Student: The target is a CHRD domain-containing protein from a Solirubrobacterales bacterium.

Target sequence: MPSRTYSVKMTGKAETPTGAPNGSASAVVTLHGKTDQVCWRFKNLKGVTDPTYAHIHKGASGTSGNIVVALSTGLNFLTKGCVASSSTLIKAIEANPHSYYVNIHSKKYTGGAVRAQL

Starting minibinder: DRERERRSLREFRENLRFLFEGFVKQFRRILATVRDEAEAERELREAFLNFLHSVVEVIENQRRQQ

Predicted structure:
């Protein structure tokens, strides 16, 4: 199976509650079903001060959902990388990507600074 | 309502399963592919801490809904 790639524009307005008012970033998320990996890359982070975590959450647009994949962490925030993930989860995301979102949390916006549906 | 509660608990368990399966796979991958011992220890520590953070957030969110 070929990998699936989602190129999305993250904004603070997409978060619930609303994230950084002028926050934005570009995200490329790639799901590798053969190797059970989720890869990400963030570019053009604007208005996101002191980023802390990045995740994939399950949640429809306008809702706040639970973490399903942990991407980046902590003091050494990584703008790109790959992590292993559940094959069942990867298939679930591929089946209904709009039910999942990628986001970046920050010290000020602990519920999420910027977000985009996949 | 009982249907909502059953669905919420099922989704909670499924969420934890996704996180745990991802963690186990990541742990195994680090052990299999990272040759430098110090780097492997750092990556394993990070994977575990990410897993714990994620699990705690999911548990706390479930508790707030009750």
């Amino acid at each position: 199976m070929p990998s699936r790639t989602y190129s999305v524009k993250m904004t603070g307005k997409a978060e619930t509650p609303t994230g950084a008012p002028n926050g934005s970033a570009s995200a490329v998320v790639t799901l590798h079903g053969k190797t059970d990996q989720v890869c990400w890359r963030f570019k053009n982070l604007k208005g996101v001060t002191d980023p802390t975590y990045a995740h994939i959450h399950k949640g429809a647009s306008g809702t706040s959902g639970n973490i399903v994949v942990a991407l980046s962490t902590g003091l050494n925030f990584l703008t790109k990388g790959c992590v292993a993930s559940s094959s069942t989860l990867i298939k679930a995301i591929e089946a209904n990507p709009h039910s999942y979102y990628v986001n970046i949390h920050s010290k000020k916006y602990t519920g999420g600074a910027v977000r985009a549906q996949l | 309502d009982r249907e909502r509660e059953r669905r919420s608990l099922r989704e909670f368990r499924e969420n934890l399963r996704f996180l745990f399966e991802g963690f186990v796979k990541q742990f195994r991958r680090i052990l299999a592919t990272v040759r430098d011992e110090a780097e492997a220890e750092r990556e394993l520590r990070e994977a575990f801490l990410n897993f714990l953070h994620s699990v705690v957030e999911v548990i706390e969110n479930q508790r707030r809904q009750q």

Tutor: All structures and effects on binding here are computed, not measured.

Student: True or false: with glutamine in place of the binder's His53, it binds less well than our baseline, the starting design.

Tutor: True, predicted binding is much weaker. His53, on the binder's second helix, rests against target Tyr53, while the mutant cannot be placed reliably on the target. Contact between the rings may matter.

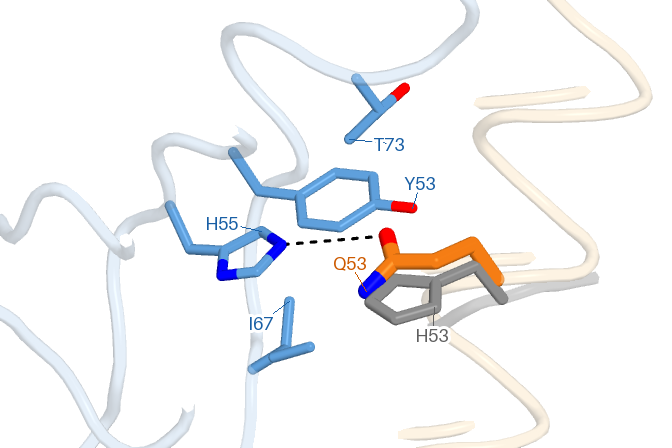
Glutamine (orange) in place of binder His53 (gray), with target Tyr53, His55, Ile67 and Thr73 in blue. Dashes in these pictures mark polar contacts in a single prediction; only those that persist from model to model count as bonds in the text.

Student: Would you expect alanine in place of Glu14, on the binder's first helix, to destabilise the complex?

Tutor: Yes, it is likely destabilised severely. Glu14 has no consistent target contact in the baseline, yet the mutant's binding position becomes uncertain. The contacts don't explain this.

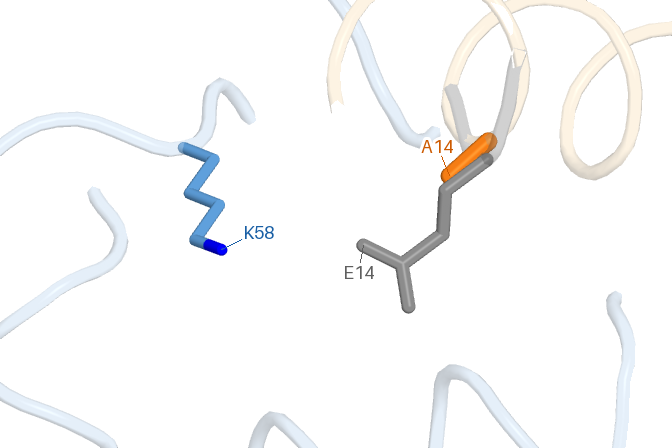
Alanine in place of binder Glu14, with target Lys58.

Student: Before I order a binder with alanine in place of Phe12 and glycine in place of Arg35, does that hurt binding?

Tutor: Yes, predicted binding suffers badly. Neither original residue, in the first helix and the loop respectively, steadily touches the target. Gly35 doesn't either, and Ala12 only grazes target Asn66. Binder Asn15 also loses its hydrogen bond to the backbone of target Ile67, but this mutant can't show which substitution is responsible.

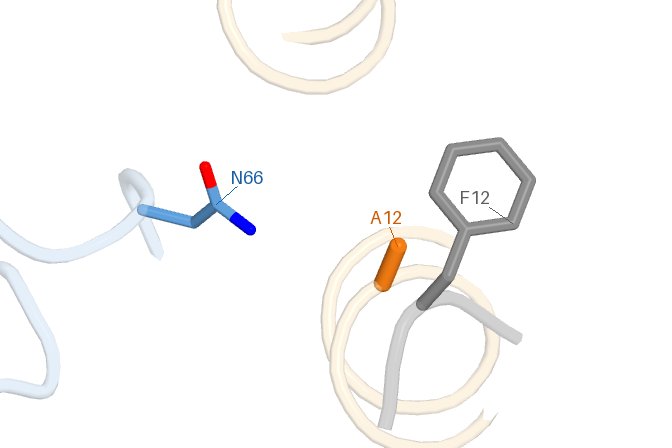
Alanine in place of binder Phe12, with target Asn66.

Student: Would the mutant with asparagine in place of Lys25 bind less well than the baseline?

Tutor: Yes, far less well, by prediction. This first-helix lysine lies against target Asp36 and forms a salt bridge with it. Asparagine instead hydrogen-bonds to the backbone of target Ser85, apparently a poor exchange for the charge pair.

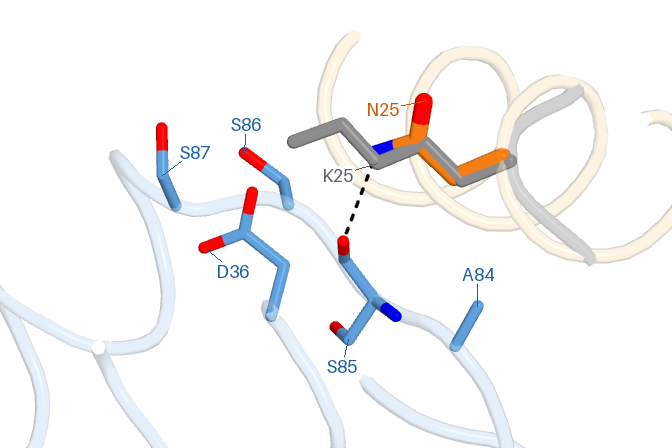
Asparagine in place of binder Lys25, with target Asp36 and Ala84 through Ser87.

Student: How does tyrosine in place of the binder's Asn50 change affinity?

Tutor: It probably lowers it sharply. Asn50, on the second helix, fits against target Ala70 and Thr73. With tyrosine, no convincing bound arrangement emerges, perhaps because the ring needs too much room.

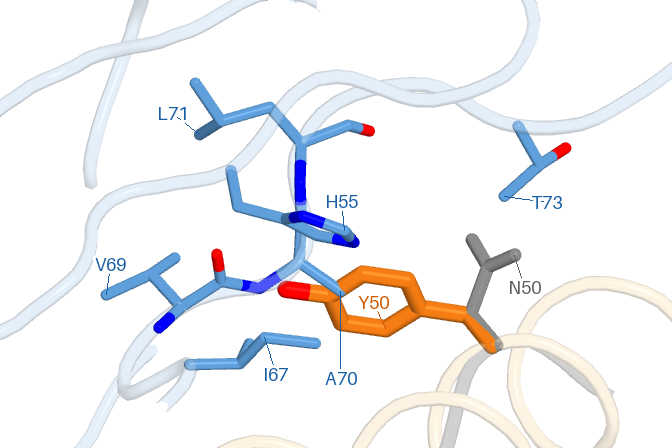
Tyrosine in place of binder Asn50, overlaid on the earlier design's pose, with target residues including Ala70 and Thr73.

Student: What do lysine in place of the binder's Leu19 and threonine in place of its Glu46 do to the strength of the complex?

Tutor: They greatly weaken the modelled complex, leaving its geometry uncertain. First-helix Leu19 sits against target Ile67 and Val68, whereas second-helix Glu46 just brushes target Thr73. A charge on that hydrophobic patch is a plausible cause, though neither substitution is isolated.

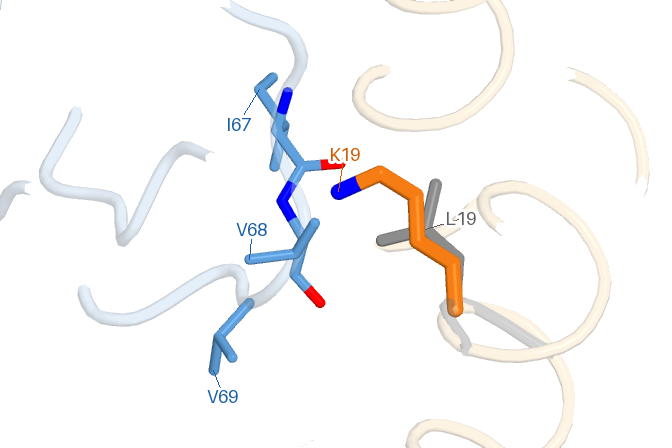
Lysine in place of binder Leu19, overlaid on the earlier design's pose, with target Ile67, Val68 and Val69.

Student: True or false: with histidine in place of Glu21 and phenylalanine in place of Asn61, the binder holds less well than the baseline.

Tutor: True, it is expected to bind much less well. First-helix Glu21 touches and hydrogen-bonds to target Ser86, and second-helix Asn61 does likewise with target Asn66. The mutant has no dependable placement, so either or both of these polar pairings may matter.

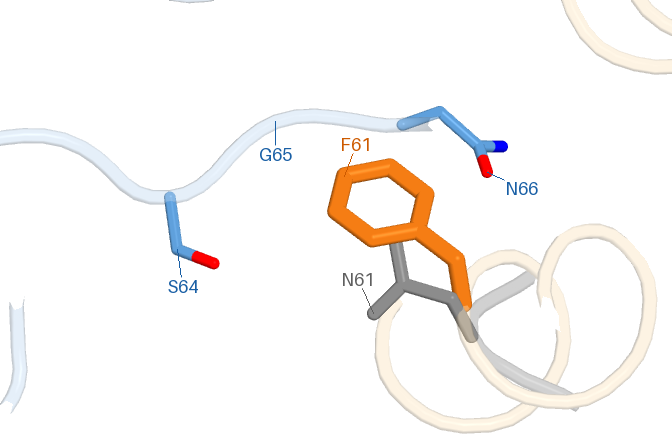
Phenylalanine in place of binder Asn61, with target Ser64, Gly65 and Asn66.

Student: Would you expect threonine in place of the binder's Glu57 to destabilise the complex?

Tutor: Yes, it is likely destabilised. Both side chains reach target Ile67 from the second helix, so the contacts give no explanation. Threonine branches close to the backbone and may suit the helix less well.

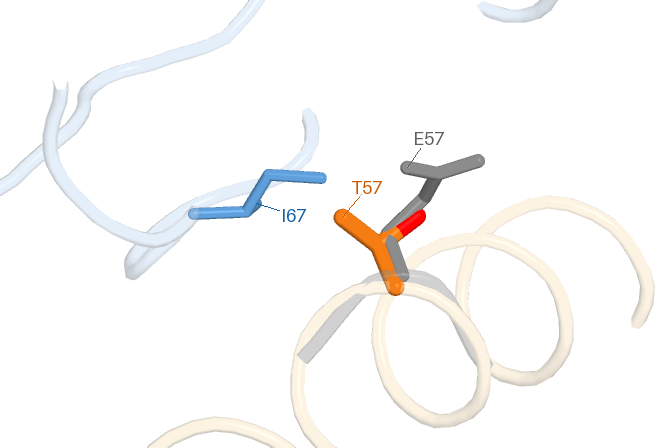
Threonine in place of binder Glu57, with target Ile67.

Student: Before I order alanine in place of the binder's Ser54, does it hurt binding?

Tutor: No, it is predicted to help, and this mutant becomes the baseline. Both residues meet target Ile67 from the second helix. A methyl group plausibly suits that hydrophobic neighbour better than a hydroxyl does, and alanine also favors helices.

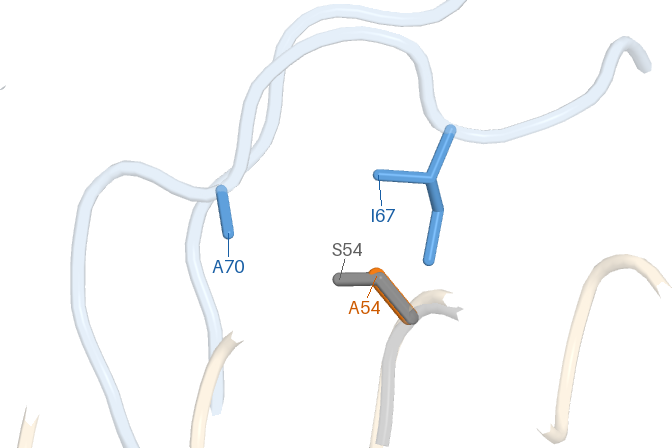
Alanine in place of binder Ser54, with target Ile67 and Ala70.

Student: Would a mutant adding only alanine in place of Phe12 bind less well than this baseline?

Tutor: Yes, the predicted loss is large. Neither residue keeps contact with the target, and binder Glu46 even gains contact with target Leu75, so the interface doesn't account for it. The ring might support the binder's own fold.

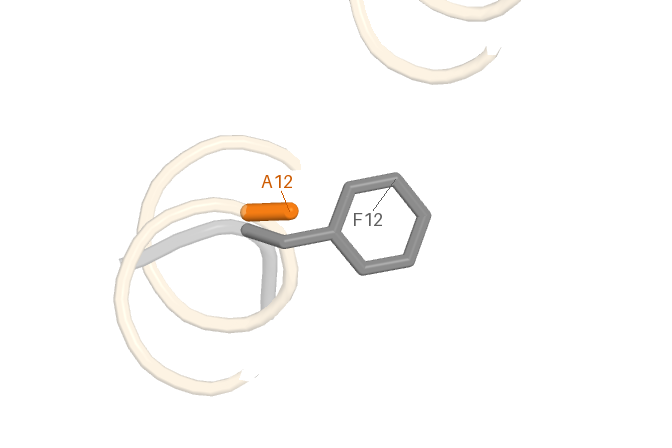
Alanine in place of binder Phe12, with no target residue near enough to draw.

Student: How does leucine in place of the binder's His53 change affinity?

Tutor: It probably lowers it greatly. Leucine still touches target Tyr53, as histidine does. Together with the glutamine result, this suggests that the tyrosine prefers a flat aromatic partner. Binder Glu46 again settles against target Leu75, evidently without compensating.

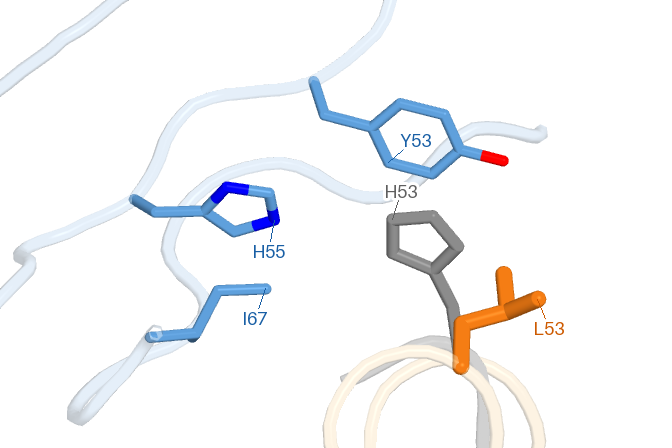
Leucine in place of binder His53, with target Tyr53, His55 and Ile67.

Student: What do asparagine in place of the binder's Lys25 and phenylalanine in place of its Gln26 do to the complex?

Tutor: They are predicted to weaken it drastically. In the baseline, Lys25 pairs with target Asp36, while neighbouring Gln26 touches target Val83 and hydrogen-bonds to the backbone of target Ala84. The mutant has no well-defined binding mode. Phenylalanine's side chain cannot make that bond, but asparagine is damaging alone, so the ring's share is unknown.

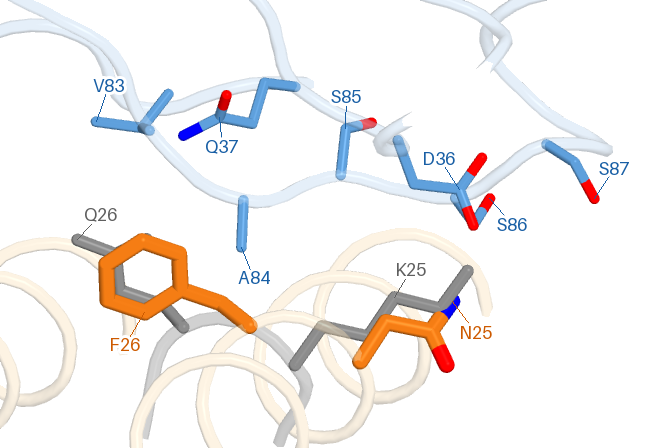
Asparagine and phenylalanine in place of binder Lys25 and Gln26, with target residues including Asp36, Val83 and Ala84.

Student: True or false: with methionine in place of Phe18 and aspartate in place of Asn50, the binder holds less well than the baseline.

Tutor: True, computed binding falls steeply. On the first helix, methionine keeps phenylalanine's contacts with target Thr88 and Leu89 and adds target Ser86. Aspartate keeps target Thr73 but trades target Ala70 for a hydrogen bond to the backbone of target Gly74. The lost ring, the new charge or both could be responsible.

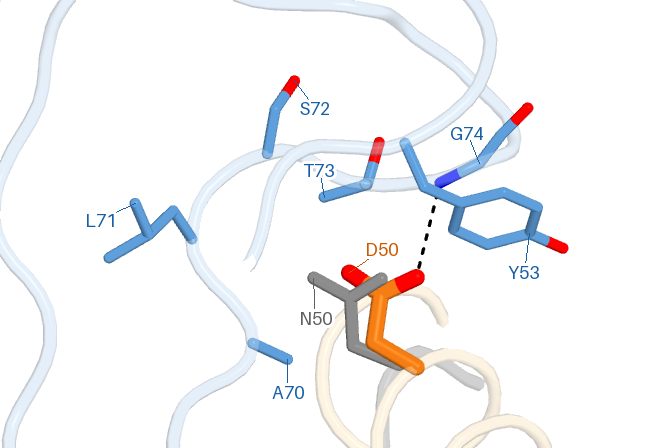
Aspartate in place of binder Asn50, with target residues including Ala70, Thr73 and Gly74.

Student: Would you expect glutamine in place of the binder's Glu46 to destabilise the complex?

Tutor: No, stability likely stays about the same. Glutamate only skims target Thr73, Leu75 and Asn76, while glutamine rests on that threonine and hydrogen-bonds to it. The bond may merely replace one with water. The baseline keeps Glu46.

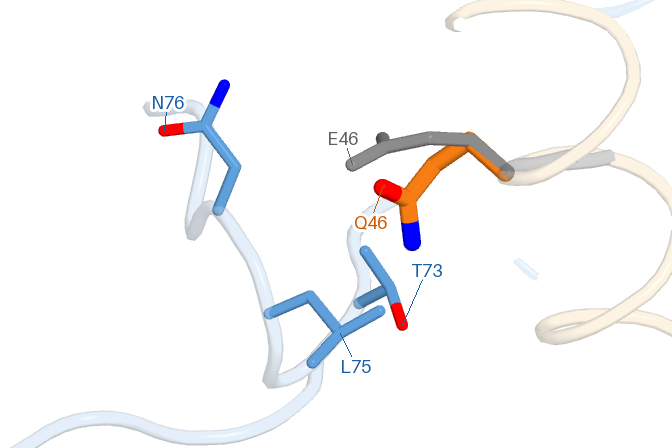
Glutamine in place of binder Glu46, with target Thr73, Leu75 and Asn76.

Student: Before I order methionine in place of the binder's Asn15, does it hurt binding?

Tutor: Yes, predicted binding suffers heavily. This first-helix asparagine hydrogen-bonds to the backbone of target Ile67. Methionine instead lies against target Lys58, Asn66 and Val68, where its length may keep the helix from seating well.

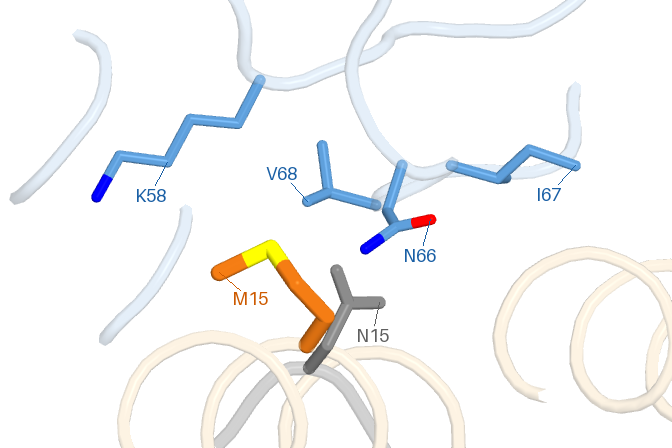
Methionine in place of binder Asn15, with target Lys58, Asn66, Ile67 and Val68.

Student: Would the mutant with alanine in place of Asn15 and threonine in place of Ile59 bind less well than the baseline?

Tutor: No, it is predicted to bind better, and both substitutions join the baseline. Ala15 gives up the backbone hydrogen bond and nestles against target Asn66. Position 59, on the second helix, has no lasting target contact before or after. Elsewhere, binder Glu14 gains a salt bridge with target Lys58, binder Phe18 reaches target Val68, and binder Asn50 hydrogen-bonds to the backbone of target Ala70. A small residue at 15 may allow a closer fit, but neither substitution can take the credit alone.

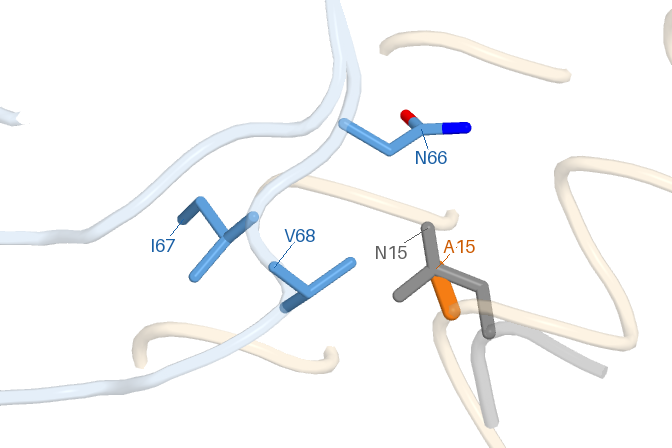
Alanine in place of binder Asn15, with target Asn66, Ile67 and Val68.

Student: How does aspartate in place of the binder's Phe18 change affinity?

Tutor: It probably lowers it. The ring spans target Val68, Thr88 and Leu89, whereas aspartate reaches only the leucine, and binder Glu21 loses its hydrogen bond to target Ser86. A short, charged side chain seems ill suited to this largely nonpolar patch.

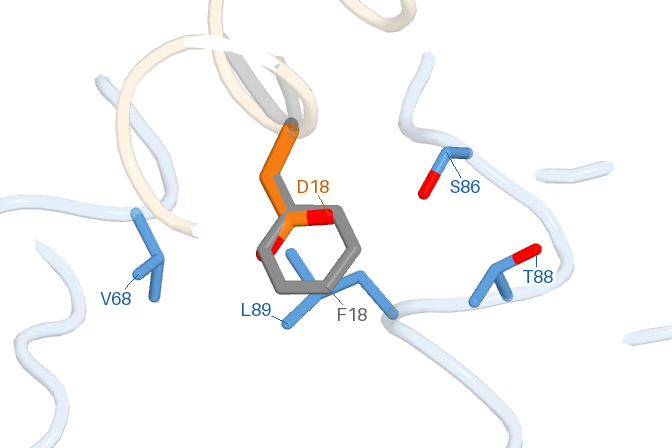
Aspartate in place of binder Phe18, with target Val68, Ser86, Thr88 and Leu89.

Student: What does histidine in place of the binder's Lys25 do to the strength of the complex?

Tutor: It weakens the modelled complex. Like asparagine, histidine swaps the salt bridge with target Asp36 for a hydrogen bond to the backbone of target Ser85. Binder Asn50 also loses its bond to target Ala70. Lysine's reach and positive charge appear to matter.

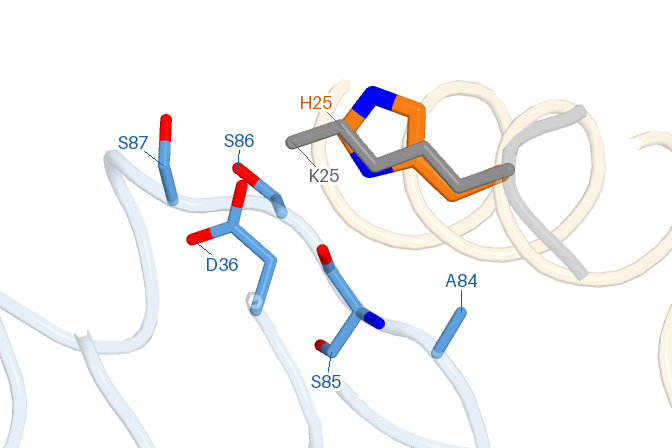
Histidine in place of binder Lys25, with target Asp36 and Ala84 through Ser87.

Student: True or false: with glutamate in place of Arg7, the binder holds less well than the baseline.

Tutor: False, it is expected to bind about as well. Neither residue steadily engages the target from this spot early in the first helix, which may be why reversing the charge is tolerated. The baseline keeps Arg7.

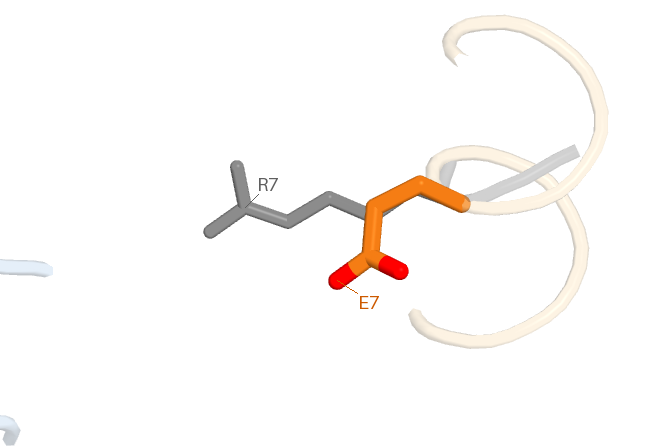
Glutamate in place of binder Arg7, with no target residue near enough to draw.

Student: Which design is best overall?

Tutor: The one with alanine in place of both Asn15 and Ser54, and threonine in place of Ile59. It is predicted to bind far better than the start, with a confidently modelled interface.

Its sequence: DRERERRSLREFREALRFLFEGFVKQFRRILATVRDEAEAERELREAFLNFLHAVVEVTENQRRQQ

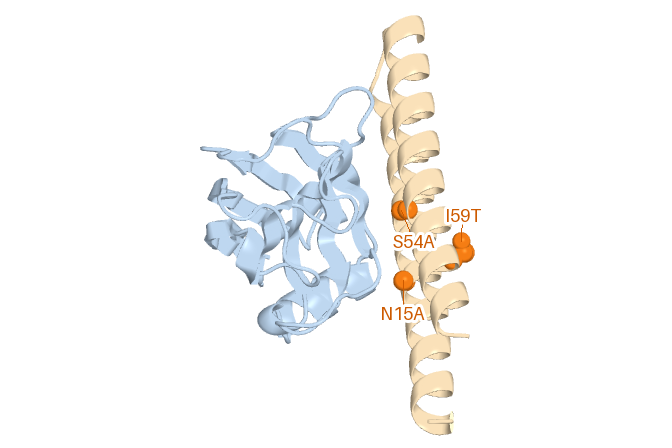
The final complex, with the target pale blue, the binder pale orange and the side chains that differ from the start as orange spheres.

Student: So what does this target want from a binder?

Tutor: The predictions favor hydrophobic cover for target Ile67, Val68 and Leu89, supplied by the binder's aromatic Phe18, aliphatic Leu19 and small Ala54. They also favor binder His53's ring against target Tyr53, positively charged Lys25 opposite target Asp36, and probably a small residue at binder position 15.

Around these, the best design keeps polar links from binder Glu14, Glu21, Gln26, Asn50 and Asn61 to target Lys58, Ser86, Ala84, Ala70 and Asn66, respectively, though the evidence for positions 21, 26 and 61 comes from paired substitutions. Binder Phe12 and Glu57 also seem worth keeping, for reasons the contacts don't reveal.

On the binder, the predictions argue against extra bulk at 15 or 50, charge at 18 and possibly 19, and giving up either the ring at 53 or the salt bridge at 25.